# Nanobody design against a Streptomyces toxin glutamine deamidase domain-containing protein

Target sequence: MAGRNPNSVSGADRPLTRAEVSAITGLPWRKVGGLNVIVNNPLQWGPGARGIVGAWPSKGVGHYFNVANIDGKVVFLDFQSGKANPAATRYRHYYLIRTN

Starting nanobody (VHH): DVQLVESGGGLVQPGGSLRLSCAASGDTFGILRMGWYRQAPGKQRELVATITIGGITNYADSVKGRFTISRDNAKNTVYLQMNSLRPEDTAVYYCNALKLMPYSRKRDYWGQGTLVTVSS

Backbone model:
């Protein structure tokens, strides 16, 4: 592609807020009580279900993970490592979007 | 990482129709929005239409009522149905995908483009 950088980032290069993710997806966040809900909801949704998790420590920068129910097993996918372990980080606030 | 492949461009008479397709492959987990942009000779690339993972569509004013974006989630494919084509629709049409990236960032991916020419 000659006229445009195919992987460019425009505007301020900063983390997306929850509001921005909701606006981009057209889907609402639900605040949930903890990691157990983040695991249990995709199990209840059934195999093939997918979502986005937003997780924040008490202070500092939050993170987004993809979550999926693959054949009855809940998997978290970090964009860098391929697998995420949200229990390894001390998050205090959890938000969930179901994407399908 | 994500590859986007457009198809469906070509030469068409004014008033005619074309349907563009864009198939996404590779690491498509995390794509939040897909869409179409176009660039005519001597002009900047402009938004044509987008559709979000939640199904929300958006159109440029110049194409509203004539173009329709749609999505087949099972195939990771978006379509642009272009009706009532006009000479000013002549451009290279680019597929775009916006993906959620590590550290809560976003990244745009682009296809190579497909040429649409509307001419008598």
């Amino acid at each position: 592609m000659a006229g445009r950088n195919p992987n460019s980032v425009s505007g301020a290069d900063r983390p997306l807020t929850r509001a921005e993710v909701s606006a981009i997806t057209g889907l609402p966040w639900r605040k949930v009580g903890g990691l157990n809900v983040i695991v249990n909801n995709p199990l209840q949704w059934g195999p093939g279900a997918r979502g986005i998790v937003g997780a924040w420590p008490s202070k500092g920068v939050g993170h987004y993970f993809n979550v999926a129910n693959i054949d009855g097993k809940v998997v978290f996918l970090d964009f860098q490592s391929g697998k995420a372990n949200p229990a390894a980080t001390r998050y205090r606030h959890y938000y969930l979007i179901r994407t399908n | 990482d994500v590859q986007l492949v457009e198809s469906g461009g070509g030469l068409v008479q004014p008033g005619g129709s074309l349907r563009l397709s864009c198939a996404a492959s590779g690491d498509t987990f995390g794509i939040l929005r897909m869409g179409w942009y176009r660039q005519a000779p001597g002009k900047q690339r402009e938004l044509v239409a987008t559709i979000t993972i939640g199904g929300i569509t958006n159109y440029a004013d110049s194409v509203k009522g004539r173009f329709t974006i749609s999505r087949d989630n099972a195939k990771n494919t978006v379509y642009l149905q272009m009706n009532s084509l006009r000479p000013e629709d002549t451009a290279v049409y680019y597929c775009n995908a916006l993906k959620l990236m590590p550290y809560s960032r976003k990244r745009d991916y682009w296809g190579q483009g497909t040429l649409v020419t509307v001419s008598s």

The site combines a helical patch on the target (Val21, Ile24, Thr25), strand residues including Arg50, Tyr64 and Asn66, and loops bearing Asp13 to Leu16, Phe79 and Gln80. The nanobody's CDR1 and CDR2 meet the helix, while CDR3 reaches across to the loops.

Numbering is sequential along each chain, and residues belong to the binder unless marked as the target's. All structures and binding effects here are computed, so however believable, they remain unmeasured predictions.

## Trial 1: Phe29Asn and Leu100Val

Predicted affinity decreases, and the starting sequence remains the working design. In CDR1, Phe29 lies against target Arg50, Asn66 and Leu77, whereas asparagine offers just a hydrogen bond to Asn66. In CDR3, the shorter Val100 keeps target Phe79 but loses Tyr64. Reduced packing may be the cost, though neither change is tested alone.

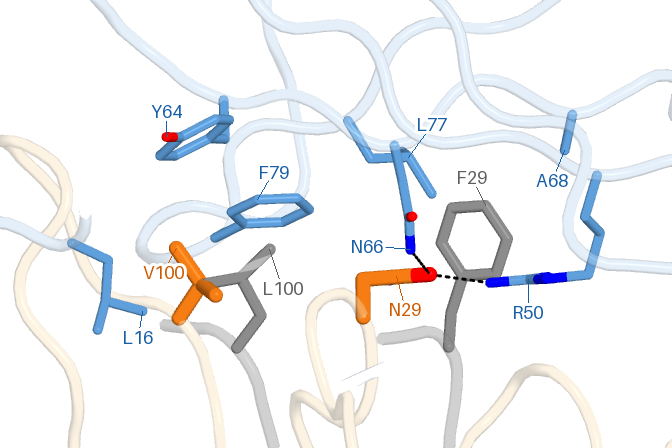
Phe29Asn and Leu100Val near target Arg50, Asn66 and Phe79, with old side chains gray, new ones orange and target residues blue. Here and below, any dashes link polar atoms that lie close in one sampled model; the text follows the consensus of the predictions, so the two can differ.

## Trial 2: Thr52Pro and Ile53Leu

These CDR2 changes increase predicted affinity and enter the working design. Pro52 stays against target Thr25 but gives up threonine's hydrogen bond to that backbone and its contact with target Ile24. Leu53, like isoleucine, touches target Thr25 and Thr99. The contacts do not explain the gain.

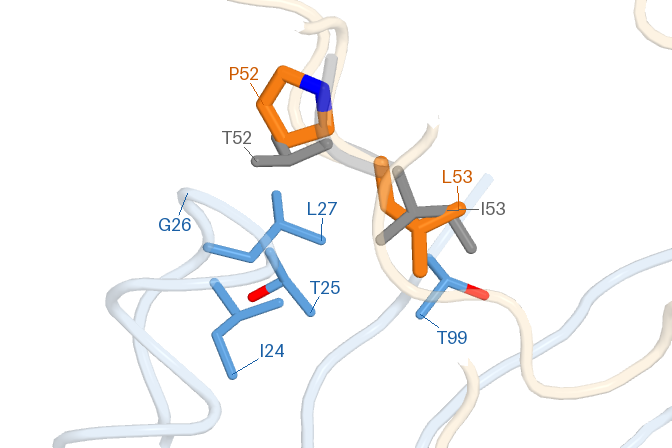
Thr52Pro and Ile53Leu beside target Ile24, Thr25 and Thr99.

## Trial 3: Pro52Thr and Ser104Gly

Predicted affinity is about level, so the working design stands. The binder shifts, and Thr52 recovers its hydrogen bond and its contact with target Ile24. In CDR3, Gly104 loses serine's packing against target Pro15 and Tyr64 but keeps the backbone hydrogen bond to target Leu16, which needs no side chain. The two effects may be small or may cancel.

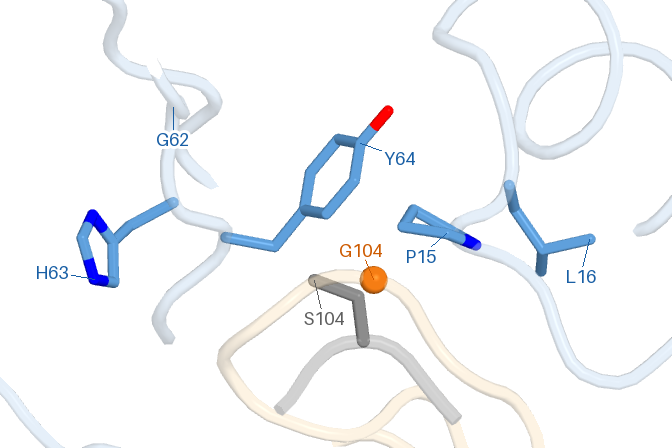
Ser104Gly with target Pro15, Leu16 and Tyr64.

## Trial 4: Gly30Ser, Leu100Val, Met101Gly and Lys106Leu

Together these increase predicted affinity, and all four are carried forward. Ser30 in CDR1 gains contact with target Phe79, and Val100 moves from target Tyr64 to the same ring. Met101 has no stable partner, and its replacement only grazes that phenylalanine.

In CDR3, Leu106 keeps lysine's contact with target Leu16 and adds target Ile24, which Leu98 releases. Leucine suits these nonpolar neighbors, but its share of the gain is unknown.

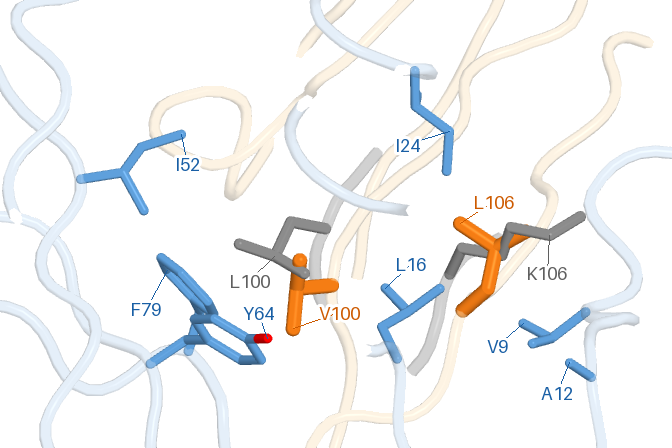
Lys106Leu and Leu100Val among target Leu16, Ile24, Tyr64 and Phe79.

## Trial 5: Ser30Gly and Leu32Ile

A large decrease in predicted affinity follows, and the pair is dropped. In the working design, Ser30 touches target Phe79 and Leu32 in CDR1 covers target Ile24 and Thr25. The variant has no reliable placement. Earlier designs dock with Gly30, which casts suspicion on Ile32, whose branch near the backbone may fit the helix poorly.

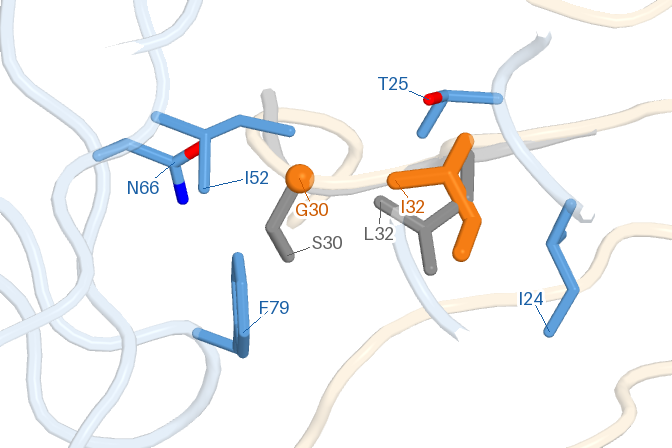
Leu32Ile and Ser30Gly near target Ile24, Thr25 and Phe79.

## Trial 6: Phe29Asn, Pro102Arg, Leu106Gln and Tyr109Leu

Predicted affinity increases, making this the working design. Asn29 trades phenylalanine's broad packing for a hydrogen bond to target Arg50, a suitable donor for its amide oxygen. Arg102 rests against target Gln80, which proline only brushes. Gln106 keeps target Leu16 and yields target Ile24 back to Leu98. At the end of CDR3, Leu109 loses tyrosine's contact with target Val9.

Both changes from trial 1 are now present, so their effect appears to depend on context.

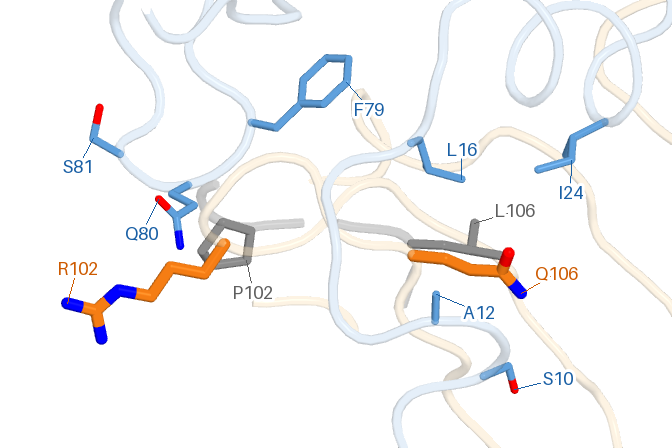
Leu106Gln and Pro102Arg with target Leu16, Ile24 and Gln80.

## Trial 7: Leu32Lys, Pro52Thr, Gly101Arg and Gln106Leu

Predicted affinity decreases sharply, and nothing is kept. The variant cannot be placed with confidence. Thr52 and Leu106 both appear in earlier docked designs, pointing toward the new charges. Lys32 replaces a nonpolar contact with target Ile24 and Thr25, and Arg101 adds bulk near target Gln80.

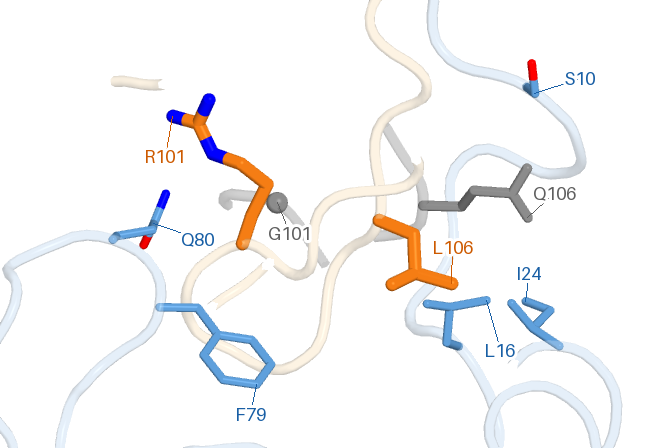
Gln106Leu and Gly101Arg laid onto the earlier pose, near target Leu16, Ile24 and Gln80.

## Trial 8: Ser104His and Asp108Asn

Predicted affinity hardly moves, and the working design stays. His104 preserves the backbone bond to target Leu16 and packs against target His63 and Tyr64, where serine meets Pro15 and Tyr64. CDR3 position 108 only skims target Ser10 either way, so its charge may matter little.

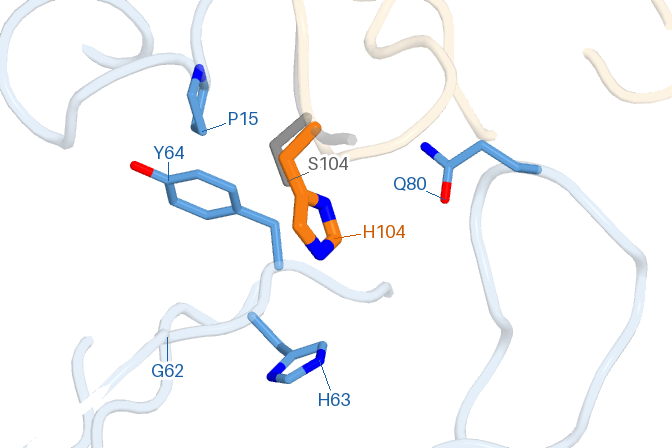
Ser104His beside target Pro15, His63 and Tyr64.

## Trial 9: Leu32Tyr, Gly101Pro, Ser104Asn and Leu109Phe

This set is discarded after a steep decrease in predicted affinity. No dependable pose emerges, so the new contacts are unknown. Tyrosine may be too large for Leu32's place against target Ile24 and Thr25, and proline could constrain CDR3. Asn104 alters the residue bonded to target Leu16, while position 109 is peripheral.

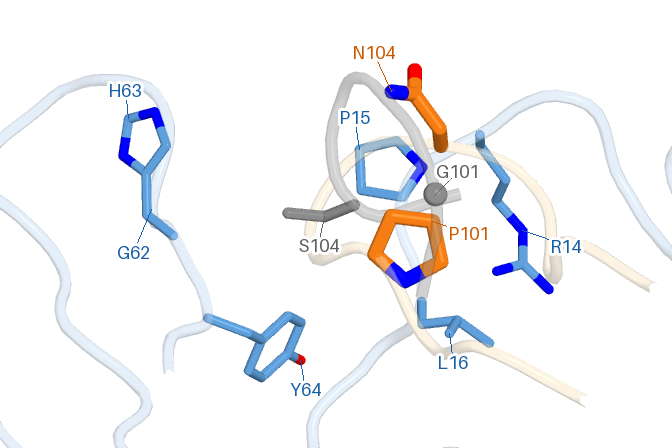
Ser104Asn and Gly101Pro laid onto the earlier pose, near target Pro15, Leu16 and Tyr64.

## Trial 10: Leu32Pro, Pro52Lys, Arg102Tyr and Ser104Tyr

Predicted affinity decreases greatly, leaving the working design in place. The binder repositions. Pro32 still meets target Ile24 and Thr25, and Lys52 bonds to the backbone of target Ala23. Tyr102 takes over the backbone bond to target Leu16 and packs widely, including against target Val21, Ile52 and Phe79, while Tyr104 moves to target Gln80.

Meanwhile, Val100 loses target Phe79, and Arg105 loses its packing against target Asp13 and Arg14. The new contacts apparently fail to repay this rearrangement.

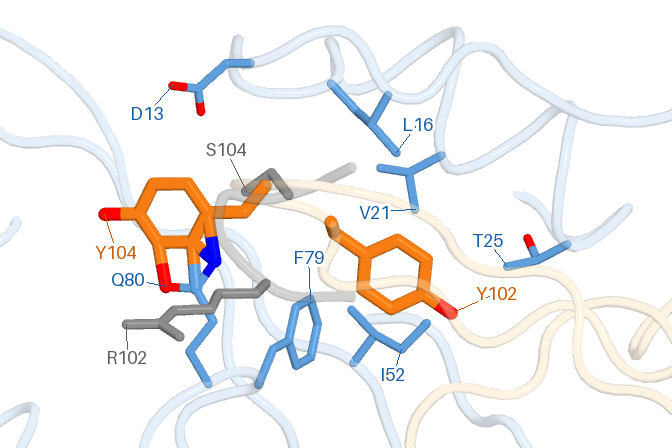
Arg102Tyr and Ser104Tyr with target Leu16, Phe79 and Gln80, the old binder laid onto the new pose.

## Trial 11: Tyr103Arg and Gln106Tyr

The pair decreases predicted affinity and is set aside. CDR3 position 103 makes only glancing contact with either side chain. Tyr106 keeps target Leu16 and adds target Gly11 and Ala12, so lost contacts do not account for the result.

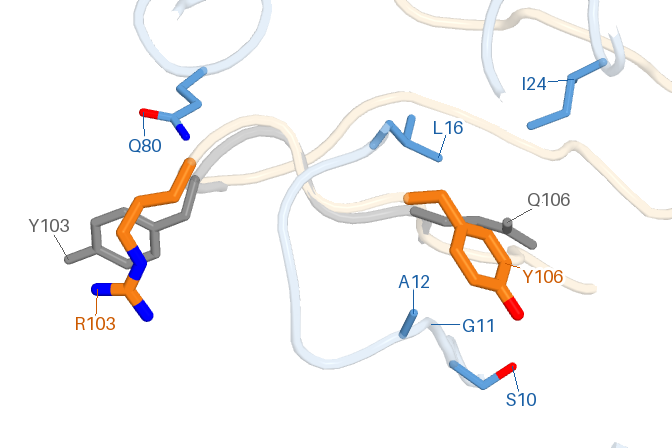
Gln106Tyr and Tyr103Arg near target Gly11, Ala12, Leu16 and Gln80.

## Trial 12: Asn29Phe, Ser30Arg, Arg102Tyr and Arg105Lys

Again predicted affinity decreases, and the working design is retained. Phe29 exchanges the hydrogen bond to target Arg50 for packing. Arg30 leaves target Phe79 for a salt bridge with target Asp78, and Tyr102 touches target Gln80 and Ser81. Lys105 forms a salt bridge with target Asp13 but loses arginine's bond to that backbone. Exposed salt bridges compete with water, which may limit their value here.

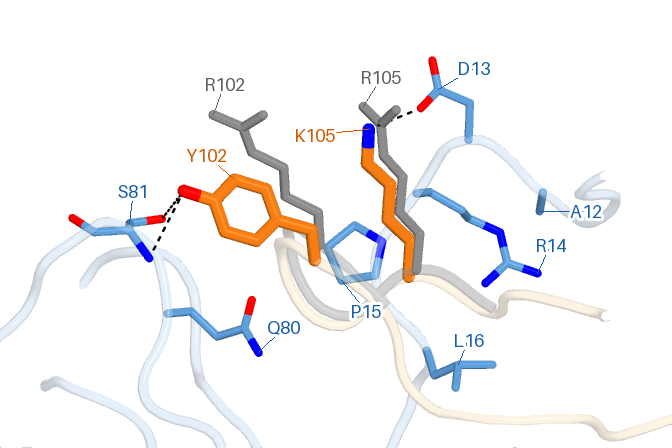
Arg105Lys and Arg102Tyr with target Asp13, Arg14, Gln80 and Ser81.

## Trial 13: Pro52Tyr, Gly101Ser, Tyr103Arg and Gln106Leu

The decrease in predicted affinity is large, and none of the four is adopted. The variant's placement is uncertain. Tyr52 might crowd target Thr25, where the compact proline sits, or Ser101 might restrict the loop. Leu106 and Arg103 each allow docking in other variants.

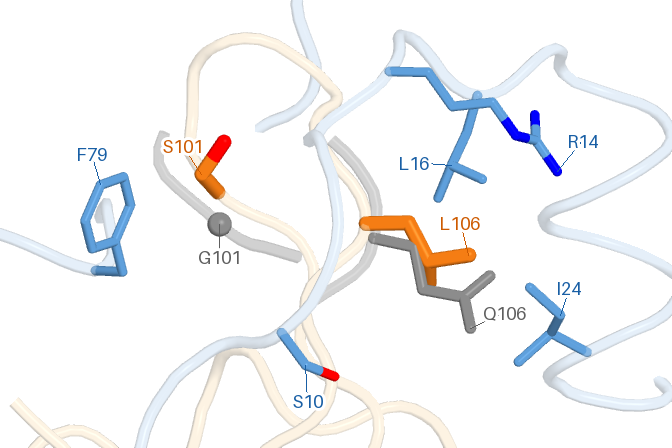
Gln106Leu and Gly101Ser near target Leu16, Ile24 and Phe79.

## Trial 14: Ser104Leu and Gln106Val

Predicted affinity decreases markedly, so both are left out. Leu104 keeps serine's packing against target Pro15 and Tyr64 and its backbone bond to target Leu16. Val106, like glutamine, touches that leucine. With the same partners throughout, the contacts leave the loss unexplained.

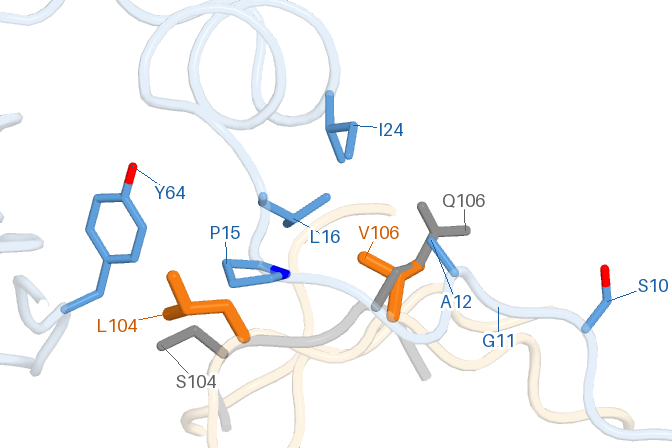
Ser104Leu and Gln106Val beside target Pro15, Leu16 and Tyr64.

## Trial 15: Asn29Gly, Arg33Leu, Gly54Asn and Tyr103Phe

These changes decrease predicted affinity substantially and are not kept. No trustworthy pose results. Gly29 removes the side chain bonded to target Arg50, and Asn54 adds one where the CDR2 backbone bonds to target Thr25. Either could matter, whereas Arg33 and Tyr103 scarcely reach the target.

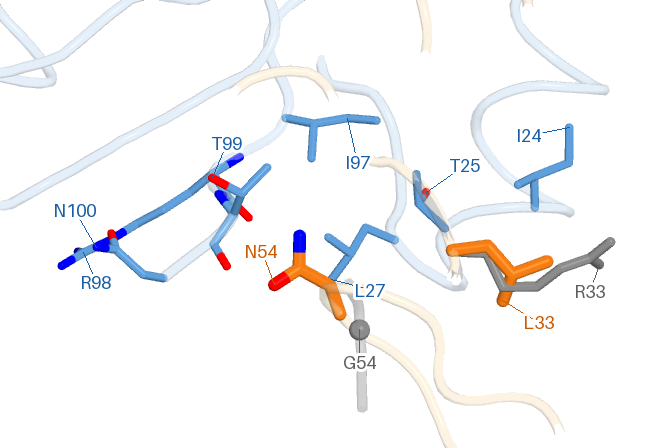
Gly54Asn and Arg33Leu laid onto the earlier pose, near target Ile24, Thr25 and Leu27.

## Trial 16: Leu53Phe, Gly54Ala, Tyr103Asn and Leu109Ile

With these, predicted affinity decreases heavily, and the working design holds. Phe53 and Ala54 keep their predecessors' contacts and both reach target Leu27, while Phe53 adds a backbone bond to target Thr25. Asn103 remains marginal, and Ile109 has no lasting contact. The binder shifts, perhaps because the bulkier CDR2 cannot sit as before.

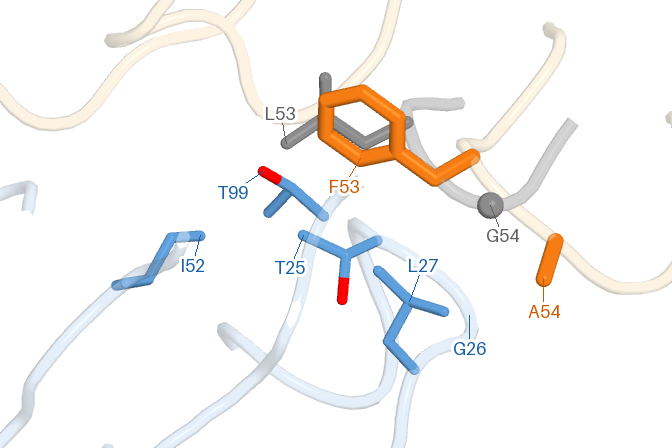
Leu53Phe and Gly54Ala against target Thr25, Leu27 and Thr99.

## Final design

The best design comes from trial 6 and includes the changes kept in trials 2 and 4. Its predicted affinity is far above the start's, and its modelled interface is moderately confident.

Final sequence: DVQLVESGGGLVQPGGSLRLSCAASGDTNSILRMGWYRQAPGKQRELVATIPLGGITNYADSVKGRFTISRDNAKNTVYLQMNSLRPEDTAVYYCNALKVGRYSRQRDLWGQGTLVTVSS

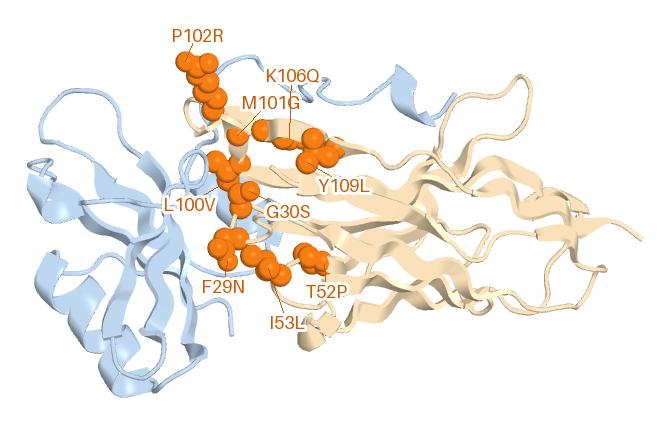
The final complex, with the target pale blue, the binder pale orange and side chains differing from the start as orange spheres.

## What the predictions favor

At the target's Ile24 and Thr25, the predictions favor medium-sized nonpolar side chains at Leu32, Leu53 and Leu98, a compact residue such as proline at 52, and Gly54 bonded through its backbone. Every variant replacing Leu32 or Gly54 fares far worse, though always alongside other changes.

Target Phe79 is met by the small Ser30 and Val100, Gln80 by the long Arg102, and Arg50 by the polar Asn29. Along target Asp13 to Leu16, the favored arrangement has Arg105 donating a hydrogen bond, Gln106 packing, and position 104 pairing backbones with Leu16. Serine serves at 104, and glycine and histidine appear tolerated.

The predictions argue against bulk in CDR2, tyrosine at 102, and leucine at 104 combined with valine at 106. Extra contacts or salt bridges alone are no assurance of higher predicted affinity.